# Mutating a minibinder against a GNAT family N-acetyltransferase

The target is a GNAT family N-acetyltransferase from Eubacteriales.

Target sequence: MKIKKLTKKHTDDALTLCLDVFLQFEAPDYTEEGVEEFRNTLGNADFVKNLRLYGAFENDELAGVLATRDTNHISLFFVKAEYQRRGIGKRLFLHMLKDCDCKEFTVNSSPYAVEIYRHLGFNETDTEQTTNGIRYTPMKYSQ

Starting binder, 79 residues: GRITLLELVKLPGMTPEERRILARFYLKASRNGNVSSEEIEEIAREFAEVMRNAKGMSEEERREAMERIRERMRALLSQ

This is the structural model for those sequences.
Amino acid sequence: MKIKKLTKKHTDDALTLCLDVFLQFEAPDYTEEGVEEFRNTLGNADFVKNLRLYGAFENDELAGVLATRDTNHISLFFVKAEYQRRGIGKRLFLHMLKDCDCKEFTVNSSPYAVEIYRHLGFNETDTEQTTNGIRYTPMKYSQ
Amino acid sequence: GRITLLELVKLPGMTPEERRILARFYLKASRNGNVSSEEIEEIAREFAEVMRNAKGMSEEERREAMERIRERMRALLSQ
Repeated sequence: MKIKKLTKKHTDDALTLCLDVFLQFEAPDYTEEGVEEFRNTLGNADFVKNLRLYGAFENDELAGVLATRDTNHISLFFVKAEYQRRGIGKRLFLHMLKDCDCKEFTVNSSPYAVEIYRHLGFNETDTEQTTNGIRYTPMKYSQ
Repeated sequence: GRITLLELVKLPGMTPEERRILARFYLKASRNGNVSSEEIEEIAREFAEVMRNAKGMSEEERREAMERIRERMRALLSQ
């Protein structure tokens, strides 16, 4: 397995992976408006151009994606179903930590992912909120 | 009538590959600007029809139906 910072040529595959995994695991907890808002965000050129993307590859197949914006805010963090529970998410996160010279990181976690982030060392900073049909819990990691 | 993306991905029997094809189309259509919501809905309805009828289809019939949908996706994205 290889983890690397992604370039422009990988962006479409990375975003497709994110939407695919979102639709499978997270969308059932969202309204139709929330699913549409997520899809539109991934299709928004301004959102996409400001992402720093990391990818995990297994046998040259993209297996997982982590993206940050504003240096230290996790905006996307997804692993393909067939590759889950193999430590890929943790390895993506640790790679991002080494690549970013930052003491704090934030995320707005889906209901599905709260326990995953907690196991990585994130703590909730507010209760669950809903905006535009998207449920999320703000969380922070400090090193 | 209309089937939402959320309803579509809940249909039983969709393979991981088919779901990825759908996700890629929705993303590219969102960026294209030349693909109308009506055109996206027509693709969604065709996709749903294949999923609903999958049990009665041979593997070859399913492959052919999906290829017809992919051809229409490509045509819409290139207009």

The site is mostly helical. It combines the target's nonpolar L15, L19, L23, A27, V35 and L42 with its charged D12, D13, D20, E32 and R39. The binder faces it mainly with helices 1 and 2.

Each trial mutates the current lead, the best binder so far. All structures and binding effects here come from computation, and none has been measured.

## Trial 1: E to Y at position 7

This mutation is a predicted gain for binding. In helix 1, the binder's E7 sits near the target's E32, pairing like charges. Y7 makes no lasting contact with the target, so the benefit probably comes from removing repulsion. Y7 is carried forward.

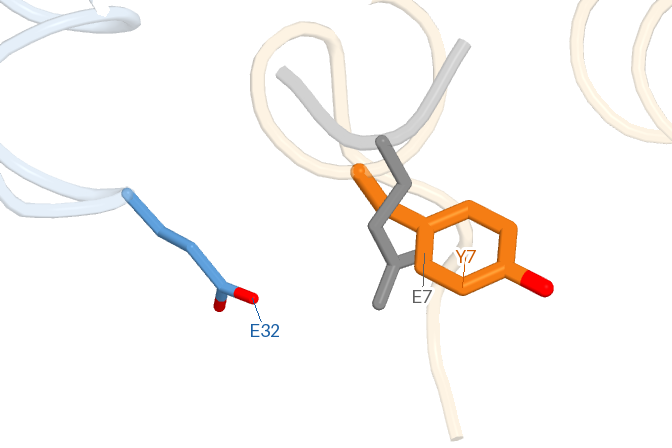
E to Y at position 7 near the target's E32, with the old side chain gray, the new one orange and the target's residues blue. In every panel, a dashed line is a polar contact in that particular model; the discussion ignores those that don't recur across predictions.

## Trial 2: R to S at position 19

This variant is predicted to bind far less strongly than the current lead. From helix 2, R19 forms a salt bridge with the target's D20 and a hydrogen bond with its Q24. S19 hydrogen-bonds to D20 but no longer reaches Q24, suggesting that arginine's length and charge matter here. R19 stays.

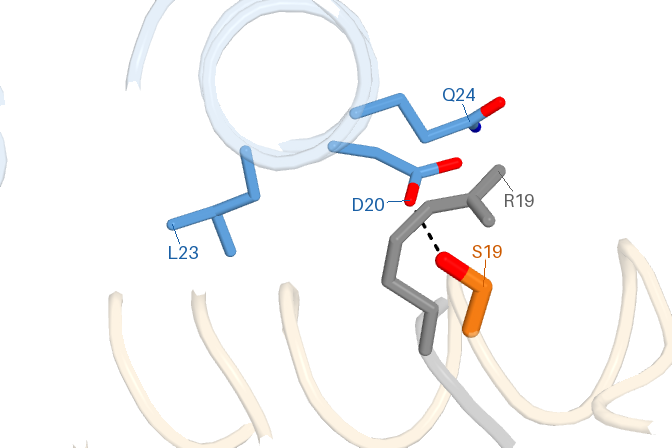
R to S at position 19, with the target's D20, L23 and Q24.

## Trial 3: I to L at position 40

Modelled with the target, this variant is seemingly a stronger binder. I40, in helix 3, has no persistent target contact, while L40 just grazes the target's R39. The backbone of the binder's Y26 also gains a hydrogen bond to R39. Leucine's different branching may help helix 2 settle against the site. L40 joins the lead.

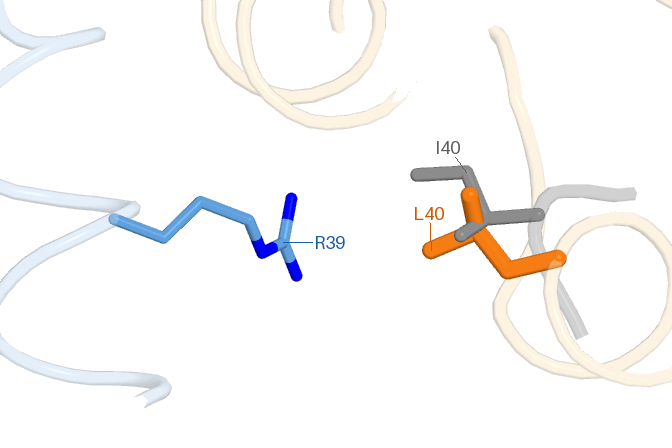
I to L at position 40, with the target's R39.

## Trial 4: R to M at position 19 and Y to R at position 26

Carrying these mutations, the modelled complex appears far less stable than the current lead. The variant cannot be placed reliably on the target, so its contacts are unknown. Methionine cannot reproduce R19's salt bridge to the target's D20, and arginine puts a positive charge where Y26 rests against the target's R39. Either could be responsible, and neither is kept.

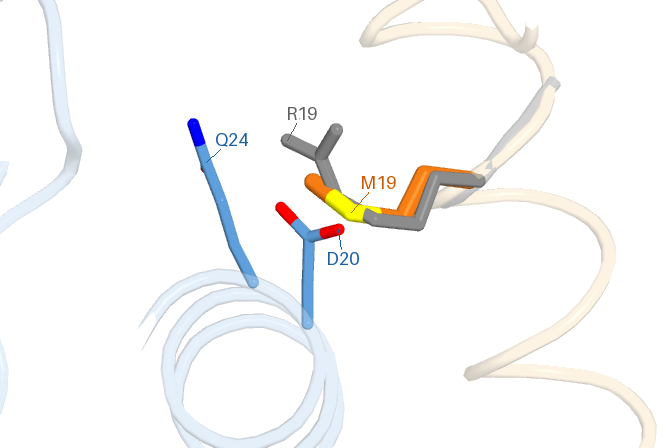
R to M at position 19, overlaid on the earlier design's pose, with the target's D20 and Q24.

## Trial 5: V to A at position 9 and E to N at position 41

In this variant, the predicted interaction with the target is strengthened. A9, in helix 1, touches the target's L23 just as V9 does. Position 41, in helix 3, has no lasting target contact with either side chain. The contacts do not explain the gain or divide the credit. Both mutations are carried forward.

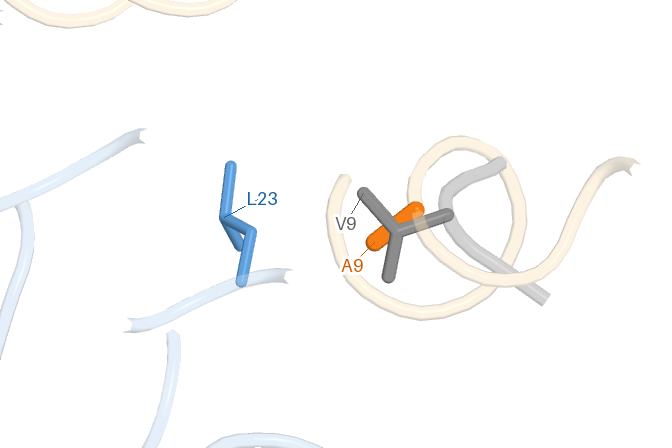
V to A at position 9, with the target's L23.

## Trial 6: A to R at position 23 and R to A at position 24

This pair is a large predicted loss for binding, and the variant has no dependable placement on the target. In the lead's helix 2, A23 fits against the target's L19 and D20, while R24 lies along its T16 and forms a salt bridge with its D13. The swap may crowd a tight spot as well as removing a charge pair. The lead is unchanged.

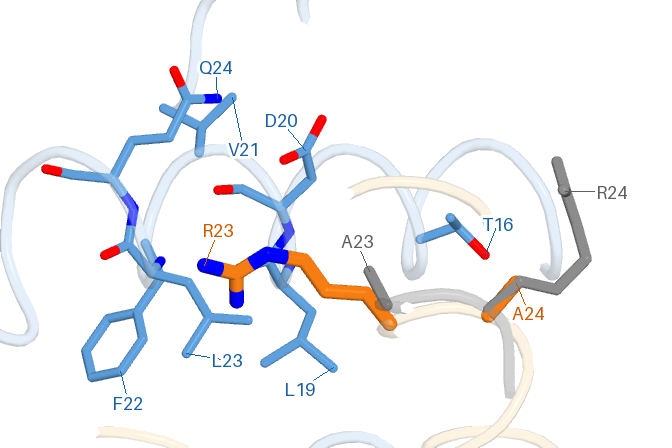
A to R at position 23 and R to A at position 24, overlaid on the earlier design's pose, with target residues including T16, L19 and D20.

## Trial 7: R to N at position 20 and S to E at position 30

This variant is expected to bind less strongly than the current lead. Both mutations lie in helix 2. N20 removes a positive charge near the target's K80 and only brushes its T16 and D20. E30 trades serine's hydrogen bond to the target's R39 for a salt bridge, and also touches its N40. Both changes look helpful on paper, so the contacts leave the loss unexplained. Neither is kept.

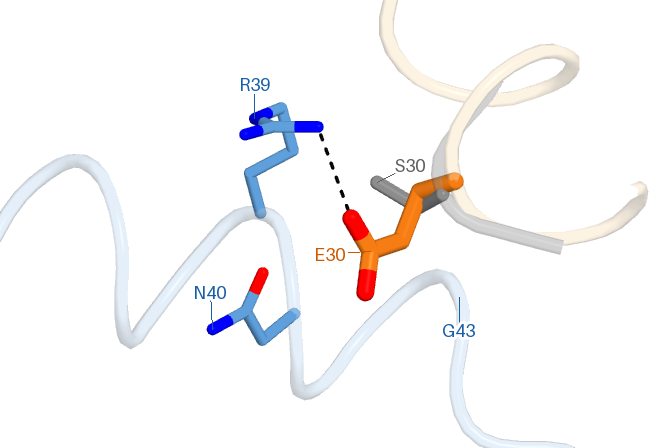
S to E at position 30, with the target's R39, N40 and G43.

## Trial 8: L to K at position 6 and A to P at position 23

As modelled, this variant is seemingly no different as a binder. In helix 1, K6 keeps leucine's contacts with the target's A27, E32 and V35 and adds a hydrogen bond to the backbone of its Y30. Lysine's long hydrocarbon stem plausibly stands in for leucine. The compact P23 still touches the target's L19 but leaves its D20. The lead stays as it is.

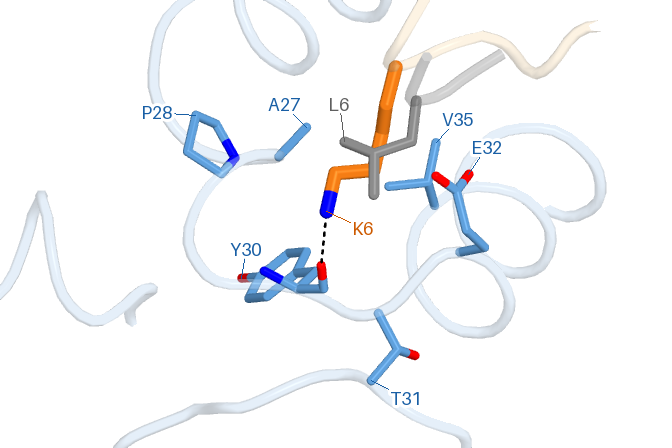
L to K at position 6, with target residues including A27, Y30, E32 and V35.

## Trial 9: L to N at position 6

Carrying this mutation, the computed complex appears less stable than the current lead. N6 gains a hydrogen bond to the target's E32 but loses touch with its A27, and the binder's L5 leaves the target's V35. Leucine and lysine both offer a nonpolar stretch that asparagine lacks, which probably matters more than the new bond. L6 stays.

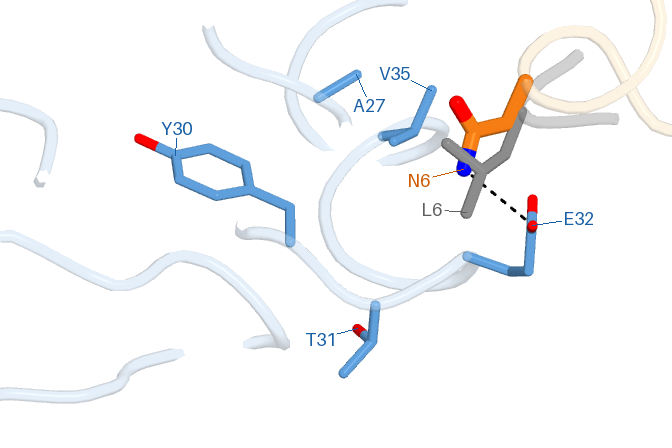
L to N at position 6, with target residues including A27, E32 and V35.

## Trial 10: A to L at position 9 and L to I at position 27

In this variant, the predicted interaction is roughly preserved. L9 meets the target's L23 as alanine does. In helix 2, I27 keeps leucine's contacts with the target's L15 and L42 while exchanging its T16 for its L19. Both positions remain nonpolar against nonpolar partners, which may explain the tolerance. Neither mutation is adopted.

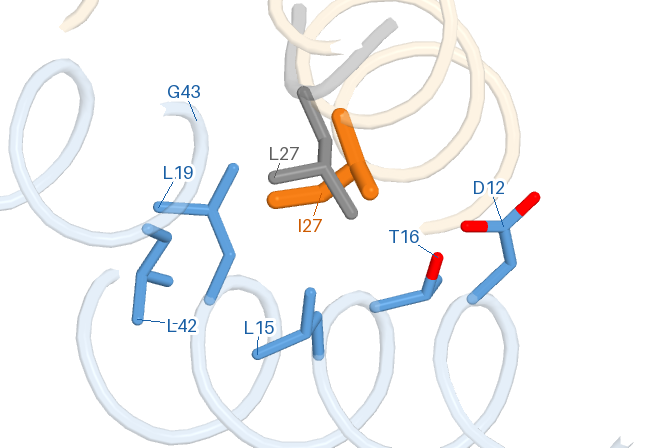
L to I at position 27, with target residues including L15, T16, L19 and L42.

## Trial 11: L to F at position 5

This mutation is a large predicted loss for binding. L5, in helix 1, nestles against the target's L23 and V35, and F5 additionally reaches its L19 and R39. However, the binder's L6 loses the target's A27, and the binder's A23 loses the target's D20. The ring may wedge its neighbours away, so a side chain can touch more and still fit worse. L5 stays.

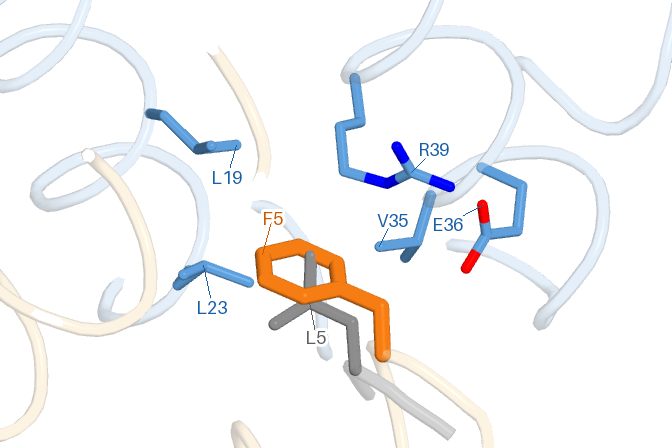
L to F at position 5, with target residues including L19, L23, V35 and R39.

## Trial 12: T to H at position 4 and R to S at position 31

This variant is computed to bind less strongly than the current lead. In the loop before helix 1, H4 keeps threonine's hydrogen bond to the target's E32. In helix 2, S31 loses arginine's salt bridge to the target's D12, although the binder's K28 picks one up. The binder's L5 and L6 also slip off the target's V35. Either mutation could contribute, and both are dropped.

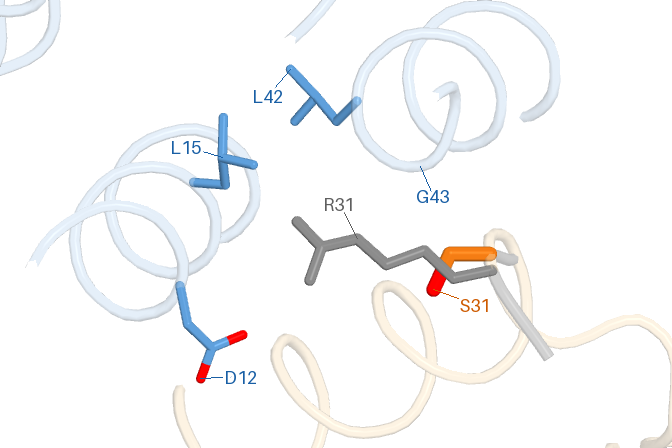
R to S at position 31, with the target's D12, L15, L42 and G43.

## Trial 13: L to F at position 40

In the model, this variant is seemingly a far weaker binder. F40 loses leucine's light touch on the target's R39, and the backbone of the binder's Y26 loses its hydrogen bond to that residue. That bond also disappears in trials 8 and 10 without a net penalty, so it is unlikely to be the whole explanation. The ring may disturb how the binder's own helices fit together. L40 stays.

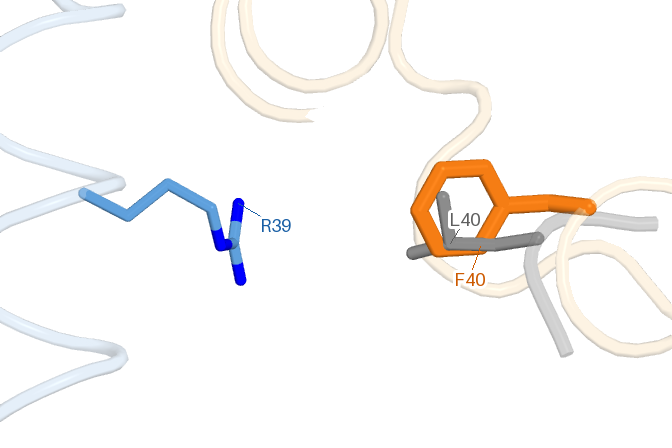
L to F at position 40, with the target's R39.

## Trial 14: A to V at position 9 and R to Q at position 31

Carrying this pair, the modelled complex appears about as stable as the current lead. V9 keeps the contact with the target's L23. Q31 replaces the salt bridge to the target's D12 with a hydrogen bond, and the binder's K28 again pairs with D12. Glutamine reaches D12 where serine does not, hinting that reach matters at position 31. The lead is unchanged.

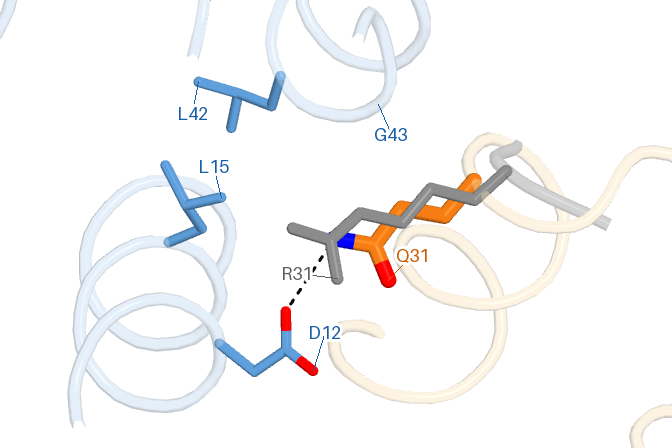
R to Q at position 31, with the target's D12, L15, L42 and G43.

## Trial 15: R to E at position 20 and L to Y at position 27

In this variant, the predicted interaction is strengthened. E20 removes the like-charge pairing with the target's K80 and only skims its T16 and D20. Y27 leaves T16, keeps the contacts with the target's L15 and L42, and adds a hydrogen bond to its D12. A ring tipped with a hydroxyl plausibly suits this border between nonpolar and acidic surface, though neither mutation is tested alone. Both are carried forward.

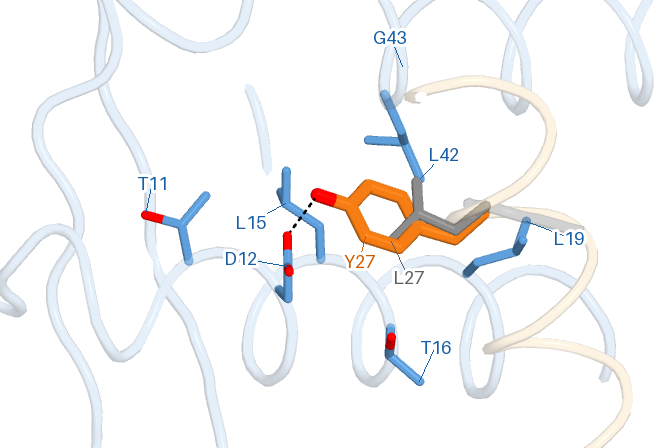
L to Y at position 27, with target residues including D12, L15, T16 and L42.

## Trial 16: T to K at position 4

This mutation is a predicted loss for binding. Like T4, K4 rests against the target's E32, but it forms no salt bridge despite the opposite charges. The contacts offer no clear reason for the loss. T4 stays.

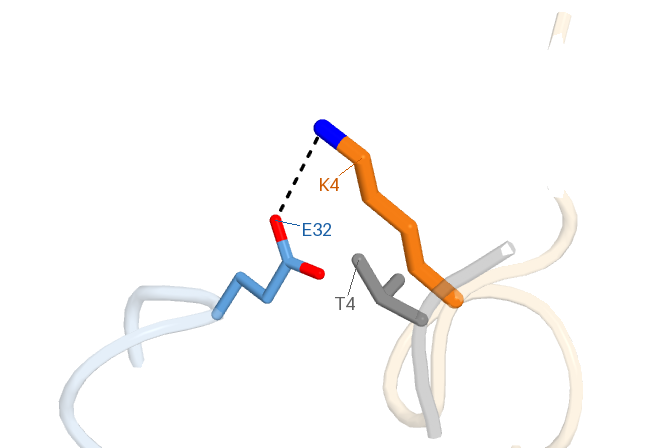
T to K at position 4, with the target's E32.

## The final design

The best design overall is the lead from trial 15, which differs from the start at Y7, A9, E20, Y27, L40 and N41. It is predicted to bind far better than the starting binder, and its interface is modelled with confidence.

Final sequence: GRITLLYLAKLPGMTPEEREILARFYYKASRNGNVSSEELNEIAREFAEVMRNAKGMSEEERREAMERIRERMRALLSQ

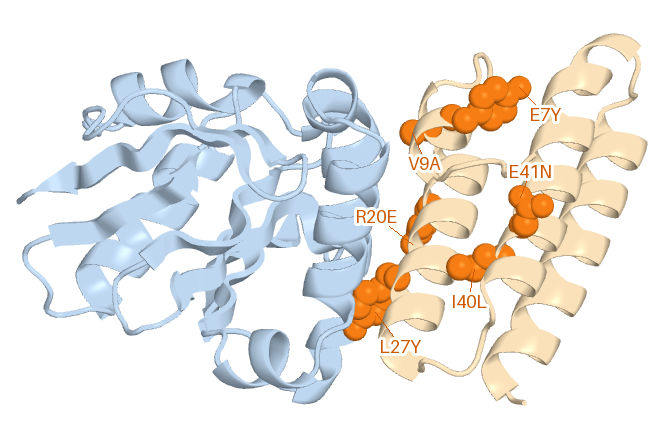
The whole final complex, with the target pale blue, the binder pale orange and the side chains that differ from the start as orange spheres.

## What this target wants from a binder

On helix 1, the predictions favor leucines at positions 5 and 6, covering the target's L23, A27 and V35. Position 9 accepts several nonpolar sizes beside the target's L23, and threonine is preferred to lysine at position 4.

On helix 2, they favor arginines at positions 19, 24 and 31 facing the target's Q24, D13 and D12, respectively, although glutamine may serve at 31. They also favor a compact residue at 23, with Y26 and S30 against the target's R39. Position 27 suits a side chain that covers the target's L15 and L42, with tyrosine also reaching its D12. Behind these, leucine is the preferred residue at position 40.

The predictions argue against phenylalanine at binder positions 5 and 40, short polar residues at 6 and 19, and a negative charge at 7 beside the target's E32. An added hydrogen bond or salt bridge is not enough to improve predicted binding, so each one should be weighed against what its neighbours lose.